Mutating a minibinder against a HicB family protein

The binder covers a surface built from a helix, neighbouring strands and their loops. Alanines, valines and tyrosines provide nonpolar patches there, among many glutamates. The target is a HicB family protein from Hyphomicrobiales, a predicted nuclease of the RNase H fold, and the sequence may represent just one domain.

Target sequence: MTVTYTIHLRPEPEGGFTVLVPALPEVVSYGETREEAVEHGREAIQAVLEYYDAEGIARPEDVVPLVERVTVAA

Starting binder, 94 residues: NKVRKERIKAARRLLKEMLKSALQLIGKFNPDAEEEVEEVLEELEEEDPDFEEIFEEAVELSDEYAKDSPSLKKIVDSQFPTIEKVLDHLEALQ

Structure prediction before any mutation:
């Protein structure tokens, strides 16, 4: 059985990607490549879910953000 | 005790993952921290890591090496309250 969580990959100016998880804001990961970042994010999500299960904490539902661009006066 | 052992195992895995993530971020955003971060990461990968000591080191490294990247320091430090809470839970279980 599997579950799916949305991740946000933030490219870093110095290279690599920071991984953020909208449904699990305490989860942060990093990878040098897109593939590595996804793998580390998966591992971090698994660790949090295992902890939640062991402590009897309900797993959150996935959060799928909408992405918008806005223009403001400079 | 099977339940207690499972709680300990889950807490230790989560601490390892969160501390690893925090340390990797610090080292990436300041090359001067790379060697020190790697040393702490090696401590984290030992069979019986001292998670409290490693957490204190991560806090110190964030303060010293992430100060020039305020948005990144905020992301790294945002994990610290949860790490501390999980550390407290682990200590209570042992």
């Amino acid at each position: 059985m599997t579950v799916t969580y949305t991740i946000h990959l933030r490219p870093e100016p110095e290279g690599g990607f920071t991984v953020l998880v909208p449904a699990l804001p305490e989860v942060v990961s990093y990878g040098e490549t897109r593939e590595e970042a996804v793998e580390h994010g998966r591992e971090a999500i698994q660790a949090v879910l295992e902890y939640y299960d062991a402590e009897g904490i309900a797993r959150p539902e996935d959060v799928v953000p909408l992405v918008e661009r806005v223009t403001v006066a400079a | 005790n099977k339940v207690r052992k499972e709680r300990i195992k889950a807490a230790r895995r989560l601490l390892k993952e969160m501390l690893k993530s925090a340390l990797q971020l610090i080292g990436k955003f300041n090359p001067d921290a790379e060697e020190e971060v790697e040393e702490v990461l090696e401590e984290l990968e030992e069979e019986d890591p001292d998670f409290e000591e490693i957490f204190e080191e991560a806090v110190e490294l964030s303060d010293e090496y992430a100060k020039d990247s305020p948005s990144l320091k905020k992301i790294v430090d945002s994990q610290f309250p949860t790490i501390e809470k999980v550390l407290d839970h682990l200590e209570a279980l042992q």

The binder's helix 1 runs from the target's helix, around A47 and Y51, across to its strands, around T18 and Y30. Binder helix 4 lies alongside, touching target E26, V28 and Y51. All structures and binding outcomes here are computed, and none has been measured. Each trial mutates the reference, the best design so far, which is initially the starting binder.

1. The model estimates that S21L greatly diminishes binding. Binder S21, in helix 1, hydrogen bonds to the backbone of target V28. Leucine touches target S29 but cannot make that bond, and binder M18 loses contact with target E26. The site probably suits a small polar group that can approach the backbone closely.

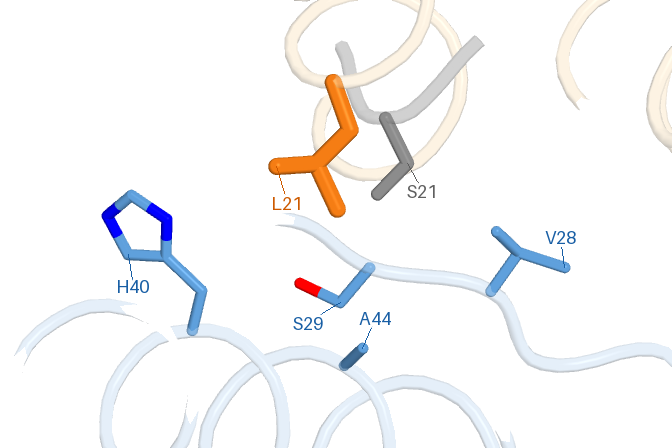
S21L near target V28, S29, H40 and A44, with the old side chain gray, the new one orange and target residues blue. The close-ups each come from a single predicted structure, whose polar contacts are dashed; a bond that most other predictions lack is treated as absent in the text.

2. The R7K+A11W+S21M variant shows far poorer predicted binding. In the reference, binder R7 forms a salt bridge with target E55, binder A11 lies against target Y51, and binder S21 makes its backbone bond. The variant cannot be placed reliably on the target, so there are no new contacts to interpret. Crowding is plausible, but no single mutation can be blamed.

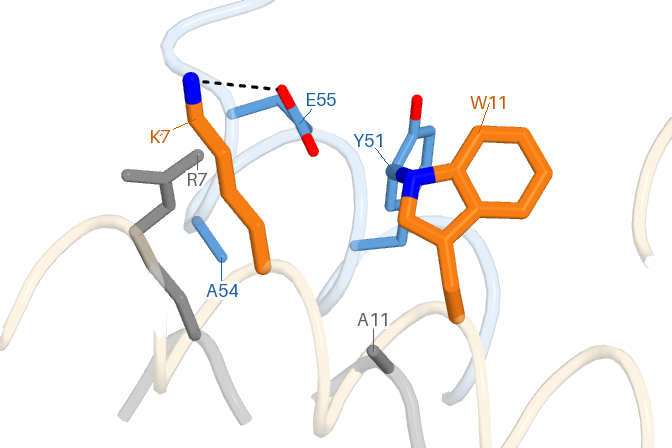
R7K+A11W with target Y51, A54 and E55.

3. Checked in silico, K20Y looks like a wash. Neither lysine nor tyrosine at this helix 1 position holds a lasting contact with the target. Elsewhere, binder Q24 and F29 come to touch target Y30 and E14 respectively, without evident benefit. The reference keeps K20.

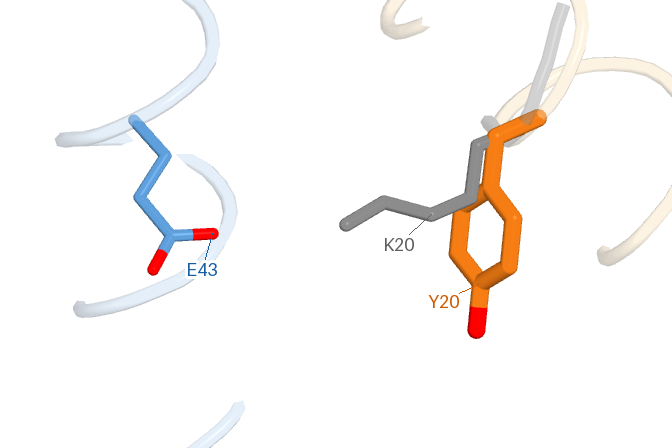
K20Y with target E43.

4. When A11N+L25V+F29K is introduced into helix 1 of the reference, predicted binding declines. Binder N11 stays against target Y51 and adds a hydrogen bond to E55. Where binder F29 touches target E12, lysine also forms a salt bridge with E14 and a hydrogen bond to the G15 backbone. However, binder V25 retains only Y30 from the target patch of T18, V28 and Y30 that leucine covers. The lost packing may outweigh the polar gains, though the effects are not separated.

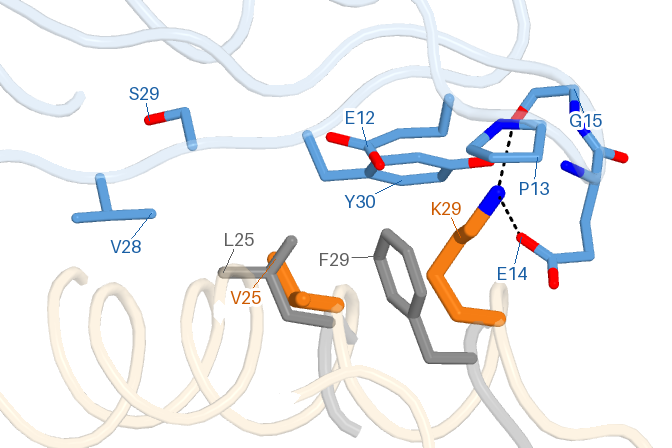
F29K+L25V with target E12, E14, G15, V28 and Y30.

5. With L14V+L25R+S71K in place, the binder is expected to bind far worse. Binder L14 normally rests against target A47, V48 and Y51, binder L25 covers the strand patch, and S71 in helix 4 only grazes target R10. No dependable arrangement of the complex emerges. Shortening one leucine and putting a charge in place of the other could disrupt both nonpolar patches.

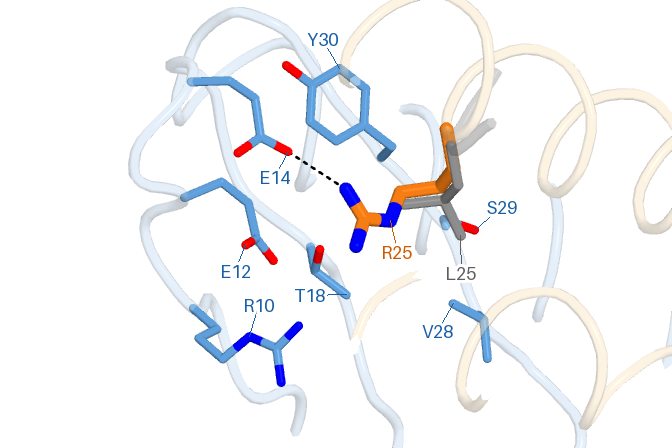
L25R with target T18, V28, Y30 and their neighbours.

6. Variant Q79E is predicted to be roughly affinity-preserving. In binder helix 4, glutamate keeps the glutamine's contact with target V28 and also touches E26. Binder S71 gains a hydrogen bond to target R10, while binder H89 loses its bond to target Y51. These exchanges may offset one another, and the reference keeps Q79.

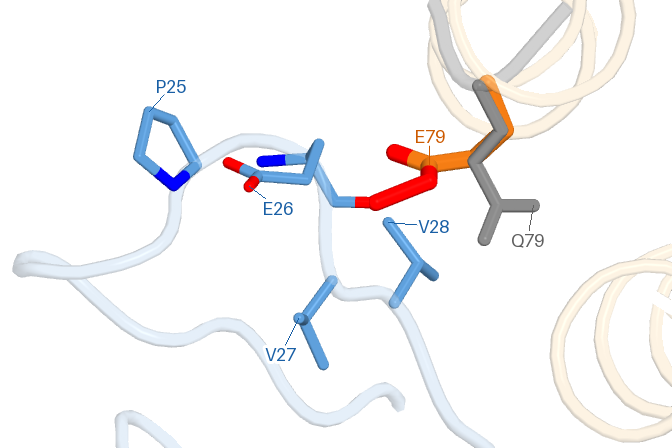
Q79E with target P25, E26, V27 and V28.

7. The model estimates that L25E sharply reduces binding. The binder's glutamate still touches target Y30 and hydrogen bonds to T18, but it gives up V28 and brings negative charge close to target E12. One hydrogen bond seems poor compensation for that repulsion and for removing leucine from a largely nonpolar patch.

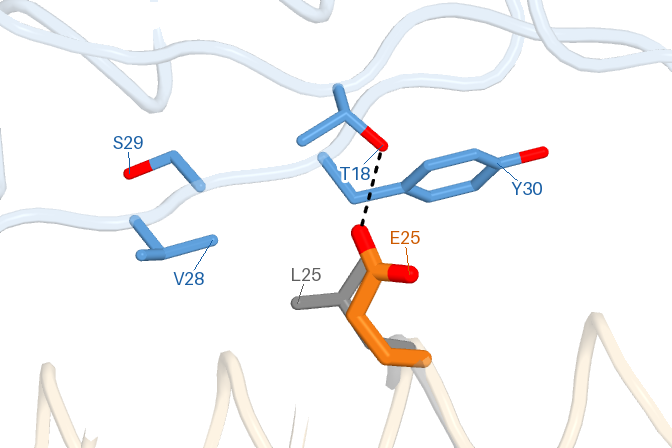
L25E with target T18, V28, S29 and Y30.

8. The A10S+M18H+S21V variant shows much poorer computed binding. Binder S10 touches target Y51 as alanine does, and binder H18 replaces methionine's packing against target E26 with a hydrogen bond to its backbone. Binder V21 touches target V28 but lacks the serine's hydrogen bond. That loss echoes trial 1, although the other mutations may contribute.

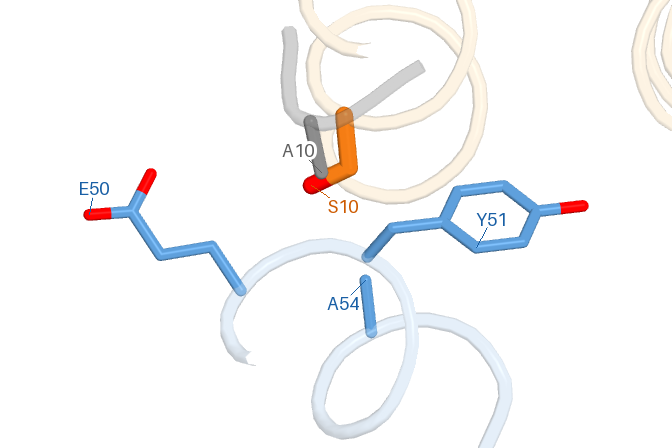
A10S with target E50, Y51 and A54.

9. Checked in silico, L93Q looks like a downgrade. Binder L93, at the end of helix 4, only brushes target E55, and glutamine makes no persistent contact. So small a change at the interface does not explain the result.

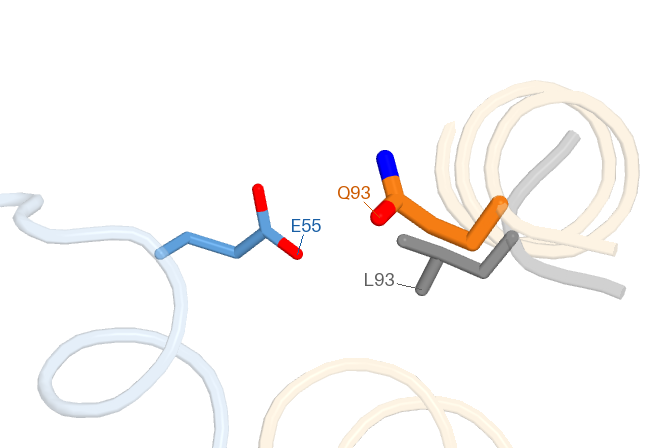
L93Q with target E55.

10. When E17D is introduced, predicted binding declines. Binder E17, in helix 1, lies against target A47 with its charge near target E43. Aspartate avoids that close approach and touches both A44 and A47, while binder M18 loses target E26. The shorter side chain may hold its carboxylate against the alanines, whose methyl groups cannot replace the water it loses.

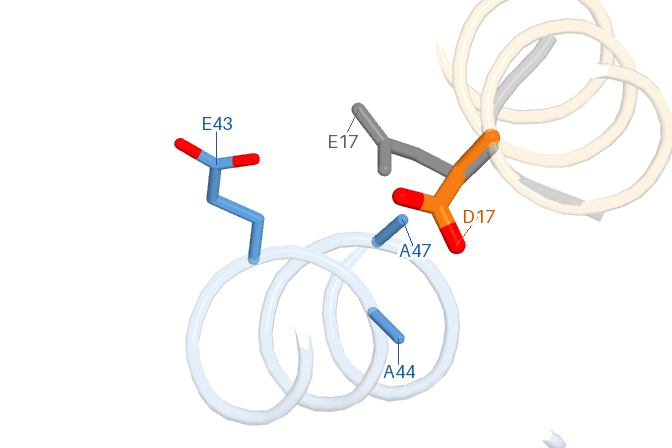
E17D with target E43, A44 and A47.

11. With A10V in place, the binder is expected to bind about as well as the reference. Valine preserves the alanine's contact with target Y51 and extends to E50. There appears to be room for a slightly larger group but little to gain from it, and A10 stays.

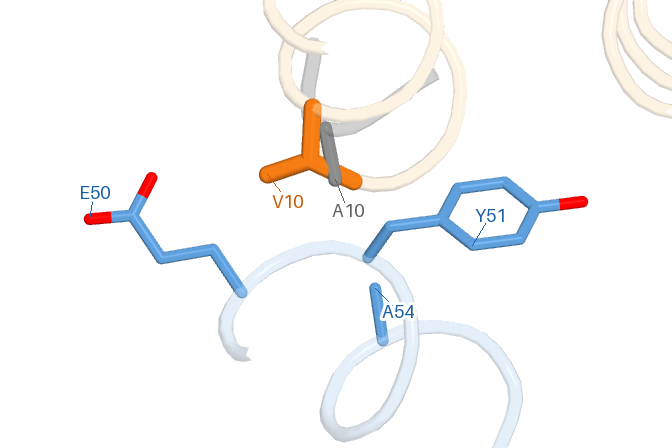
A10V with target E50, Y51 and A54.

12. Variant L14M+S21Y+V86L is predicted to be strongly affinity-lowering. Binder M14 keeps target V48 and Y51 but loses A47, and L86 in helix 4 touches target Y51 as valine does. Binder Y21 reaches target S29, H40 and A44, but the bond to the V28 backbone is gone. Binder H89 shifts its hydrogen bond from target Y51 to E55. The result is consistent with a preference for serine at position 21 without isolating it.

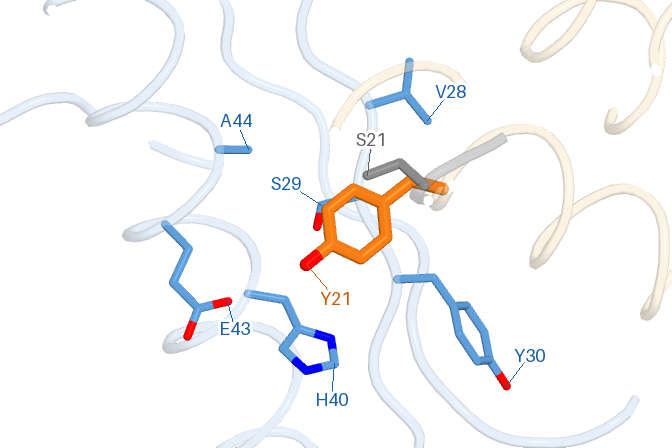
S21Y with target V28, S29, H40 and A44.

13. The model estimates that S21Q diminishes binding. Like leucine, the binder's glutamine touches target S29 and fails to bond to the V28 backbone. Since glutamine can form hydrogen bonds, polarity alone seems insufficient. The serine's short reach probably matters as well.

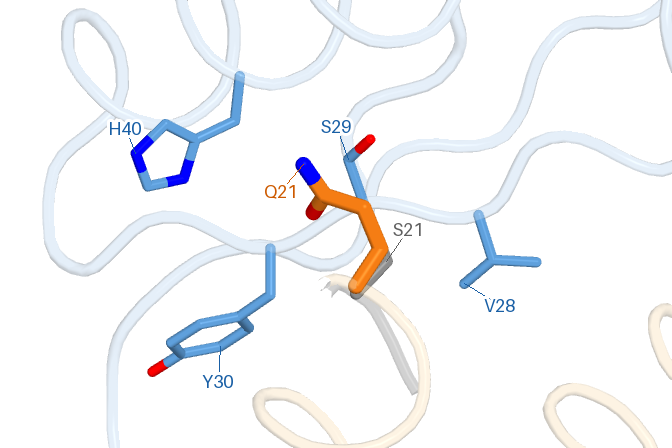
S21Q with target V28, S29, Y30 and H40.

14. The R13W variant shows poorer predicted binding. Binder R13, in helix 1, touches target A47 and forms a salt bridge with E50. Tryptophan lies across target Q46, A47 and E50 but cannot pair with the charge. Contacts also shift elsewhere, with binder M18 and F29 losing target E26 and E12. Broader coverage apparently does not make up for the salt bridge.

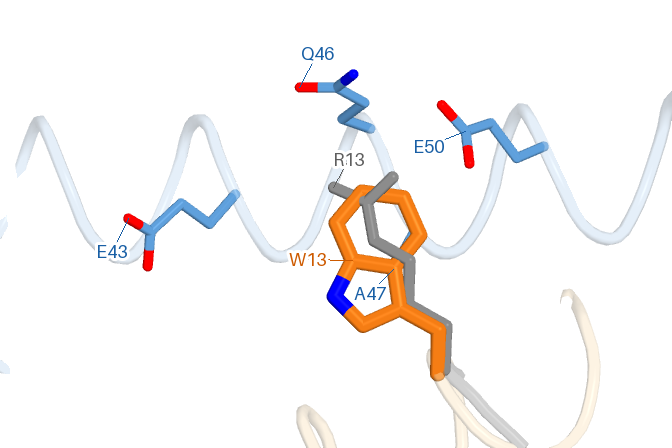
R13W with target E43, Q46, A47 and E50.

15. Checked in silico, L25F+F29I+H89L looks like a large downgrade. Binder F25 keeps target T18 and Y30 but loses V28, and binder I29 gives up target E12 and only skims E14. Binder L89 rests against target Y51 and E55 without the histidine's hydrogen bond to Y51. All the new residues are nonpolar, but poorer fit or the missing bond could account for the decline.

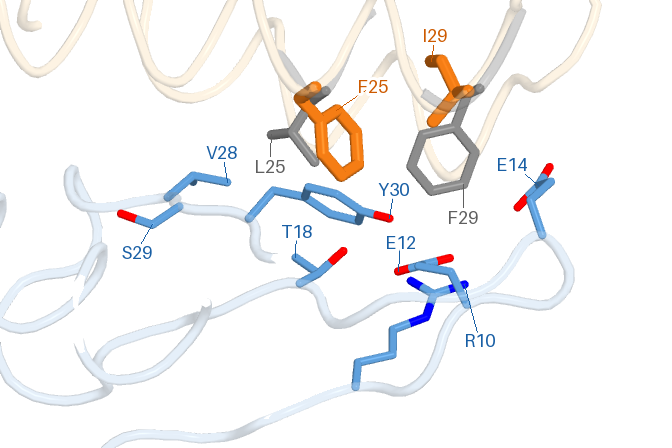
L25F+F29I with target E12, E14, T18, V28 and Y30.

16. When E17V is introduced, predicted binding improves. The binder's valine fits against target E43, A44 and A47 and removes the like charge beside E43. Binder H89 also moves its hydrogen bond from target Y51 to E55 and packs against both. Aspartate reaches the same alanines yet fares worse, which suggests that this site wants an uncharged, nonpolar group. The E17V design becomes the reference.

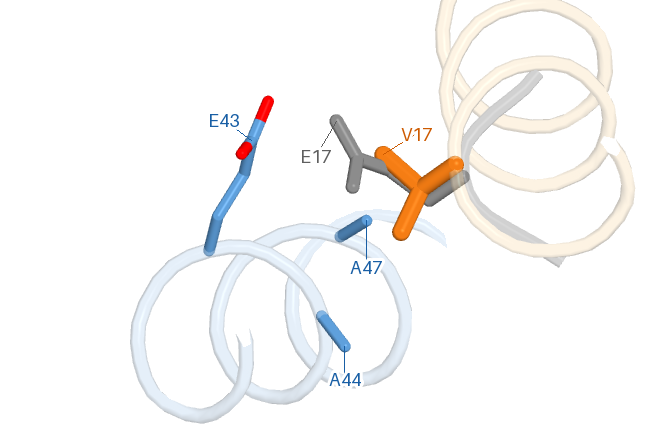
E17V with target E43, A44 and A47.

17. With R7V+A11E+V86Y in place, the binder is expected to bind worse than the new reference. Binder V7 still touches target A54 and E55 but loses the arginine's salt bridge. Binder E11 puts a charge against target Y51 in place of a methyl group. Binder Y86 keeps Y51 and hydrogen bonds to target E26, while binder T82 loses E26. Making the binder more negative near target E55 is a plausible cause.

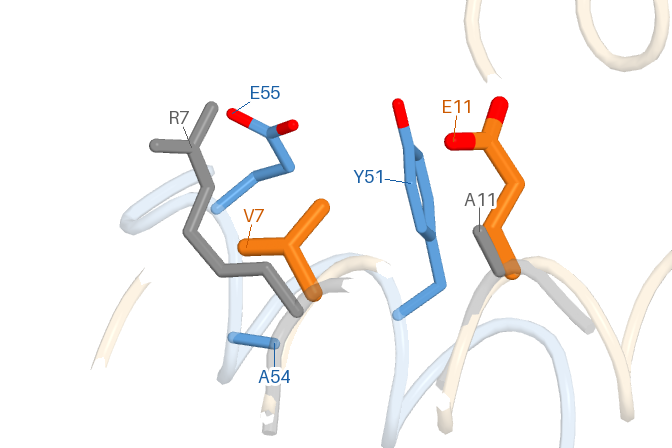
R7V+A11E with target Y51, A54 and E55.

18. Variant K20R+Q79W+T82V is predicted to be affinity-enhancing. Binder R20 forms a salt bridge with target E43, which neither lysine nor tyrosine achieves. In helix 4, W79 extends the glutamine's contact with target V28 to T18, and V82 touches target E26 as threonine does. Binder M18 and S21 gain packing against target V28, while binder I75 loses it and V86 leaves target Y51. Charge pairing and fuller coverage of the strand patch may both help, but their shares are unknown. All three mutations join E17V in the reference.

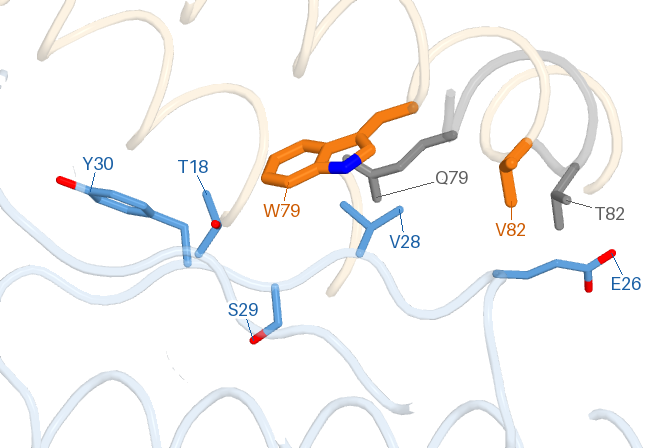
Q79W+T82V with target T18, E26, V28 and Y30.

19. The model estimates that K28M greatly diminishes binding. Binder K28, in helix 1, lies along target E14, Y30 and E32 and forms a salt bridge with E32. Methionine keeps Y30 and E32 but loses E14 and the charge pairing. Binder S69 and L72 also lose target E14, while binder F29 gains contact there. The positive charge probably helps to secure this acidic edge, and K28 stays.

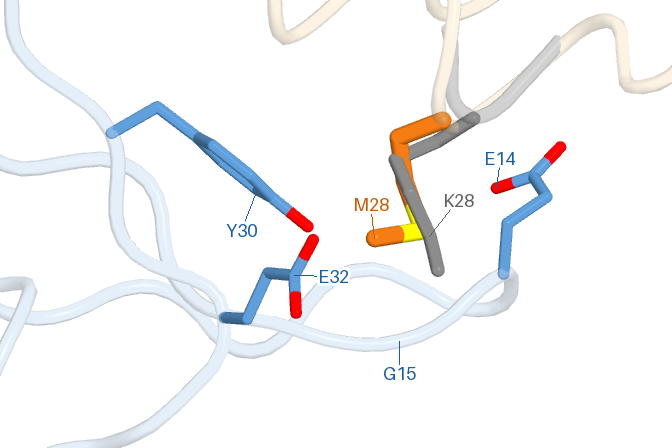
K28M with target E14, G15, Y30 and E32.

The best design overall is that of trial 18, carrying E17V+K20R+Q79W+T82V. Its predicted binding is far better than that of the start, and its interface is modelled with confidence.

Final binder: NKVRKERIKAARRLLKVMLRSALQLIGKFNPDAEEEVEEVLEELEEEDPDFEEIFEEAVELSDEYAKDSPSLKKIVDSWFPVIEKVLDHLEALQ

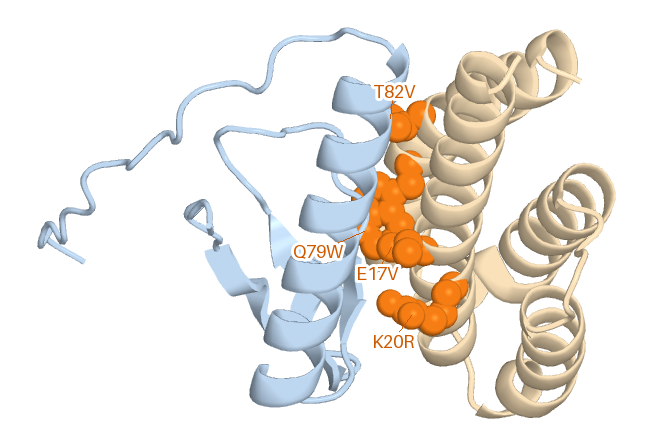
The final complex, with the target pale blue, the binder pale orange and side chains that differ from the start as orange spheres.

The predictions favor well-fitted nonpolar side chains in the middle of this surface. Binder L14 and V17 cover the target helix from E43 to Y51, while L25 and W79 cover the strand patch of T18, V28 and Y30. Binder position 21 favors serine, which hydrogen bonds to the target backbone, at V28 initially and at Y30 in the final model.

Around these sites, the predictions favor positive charges that meet the target's glutamates: binder R7 with E55, R13 with E50, R20 with E43 and K28 with E32. Single mutations support this for R13 and K28, whereas R7, R20, L14 and W79 are assessed only in combinations. They disfavor acidic residues at binder positions 17 and 25, larger side chains at 21, and trading the salt bridges at 13 and 28 for nonpolar contact.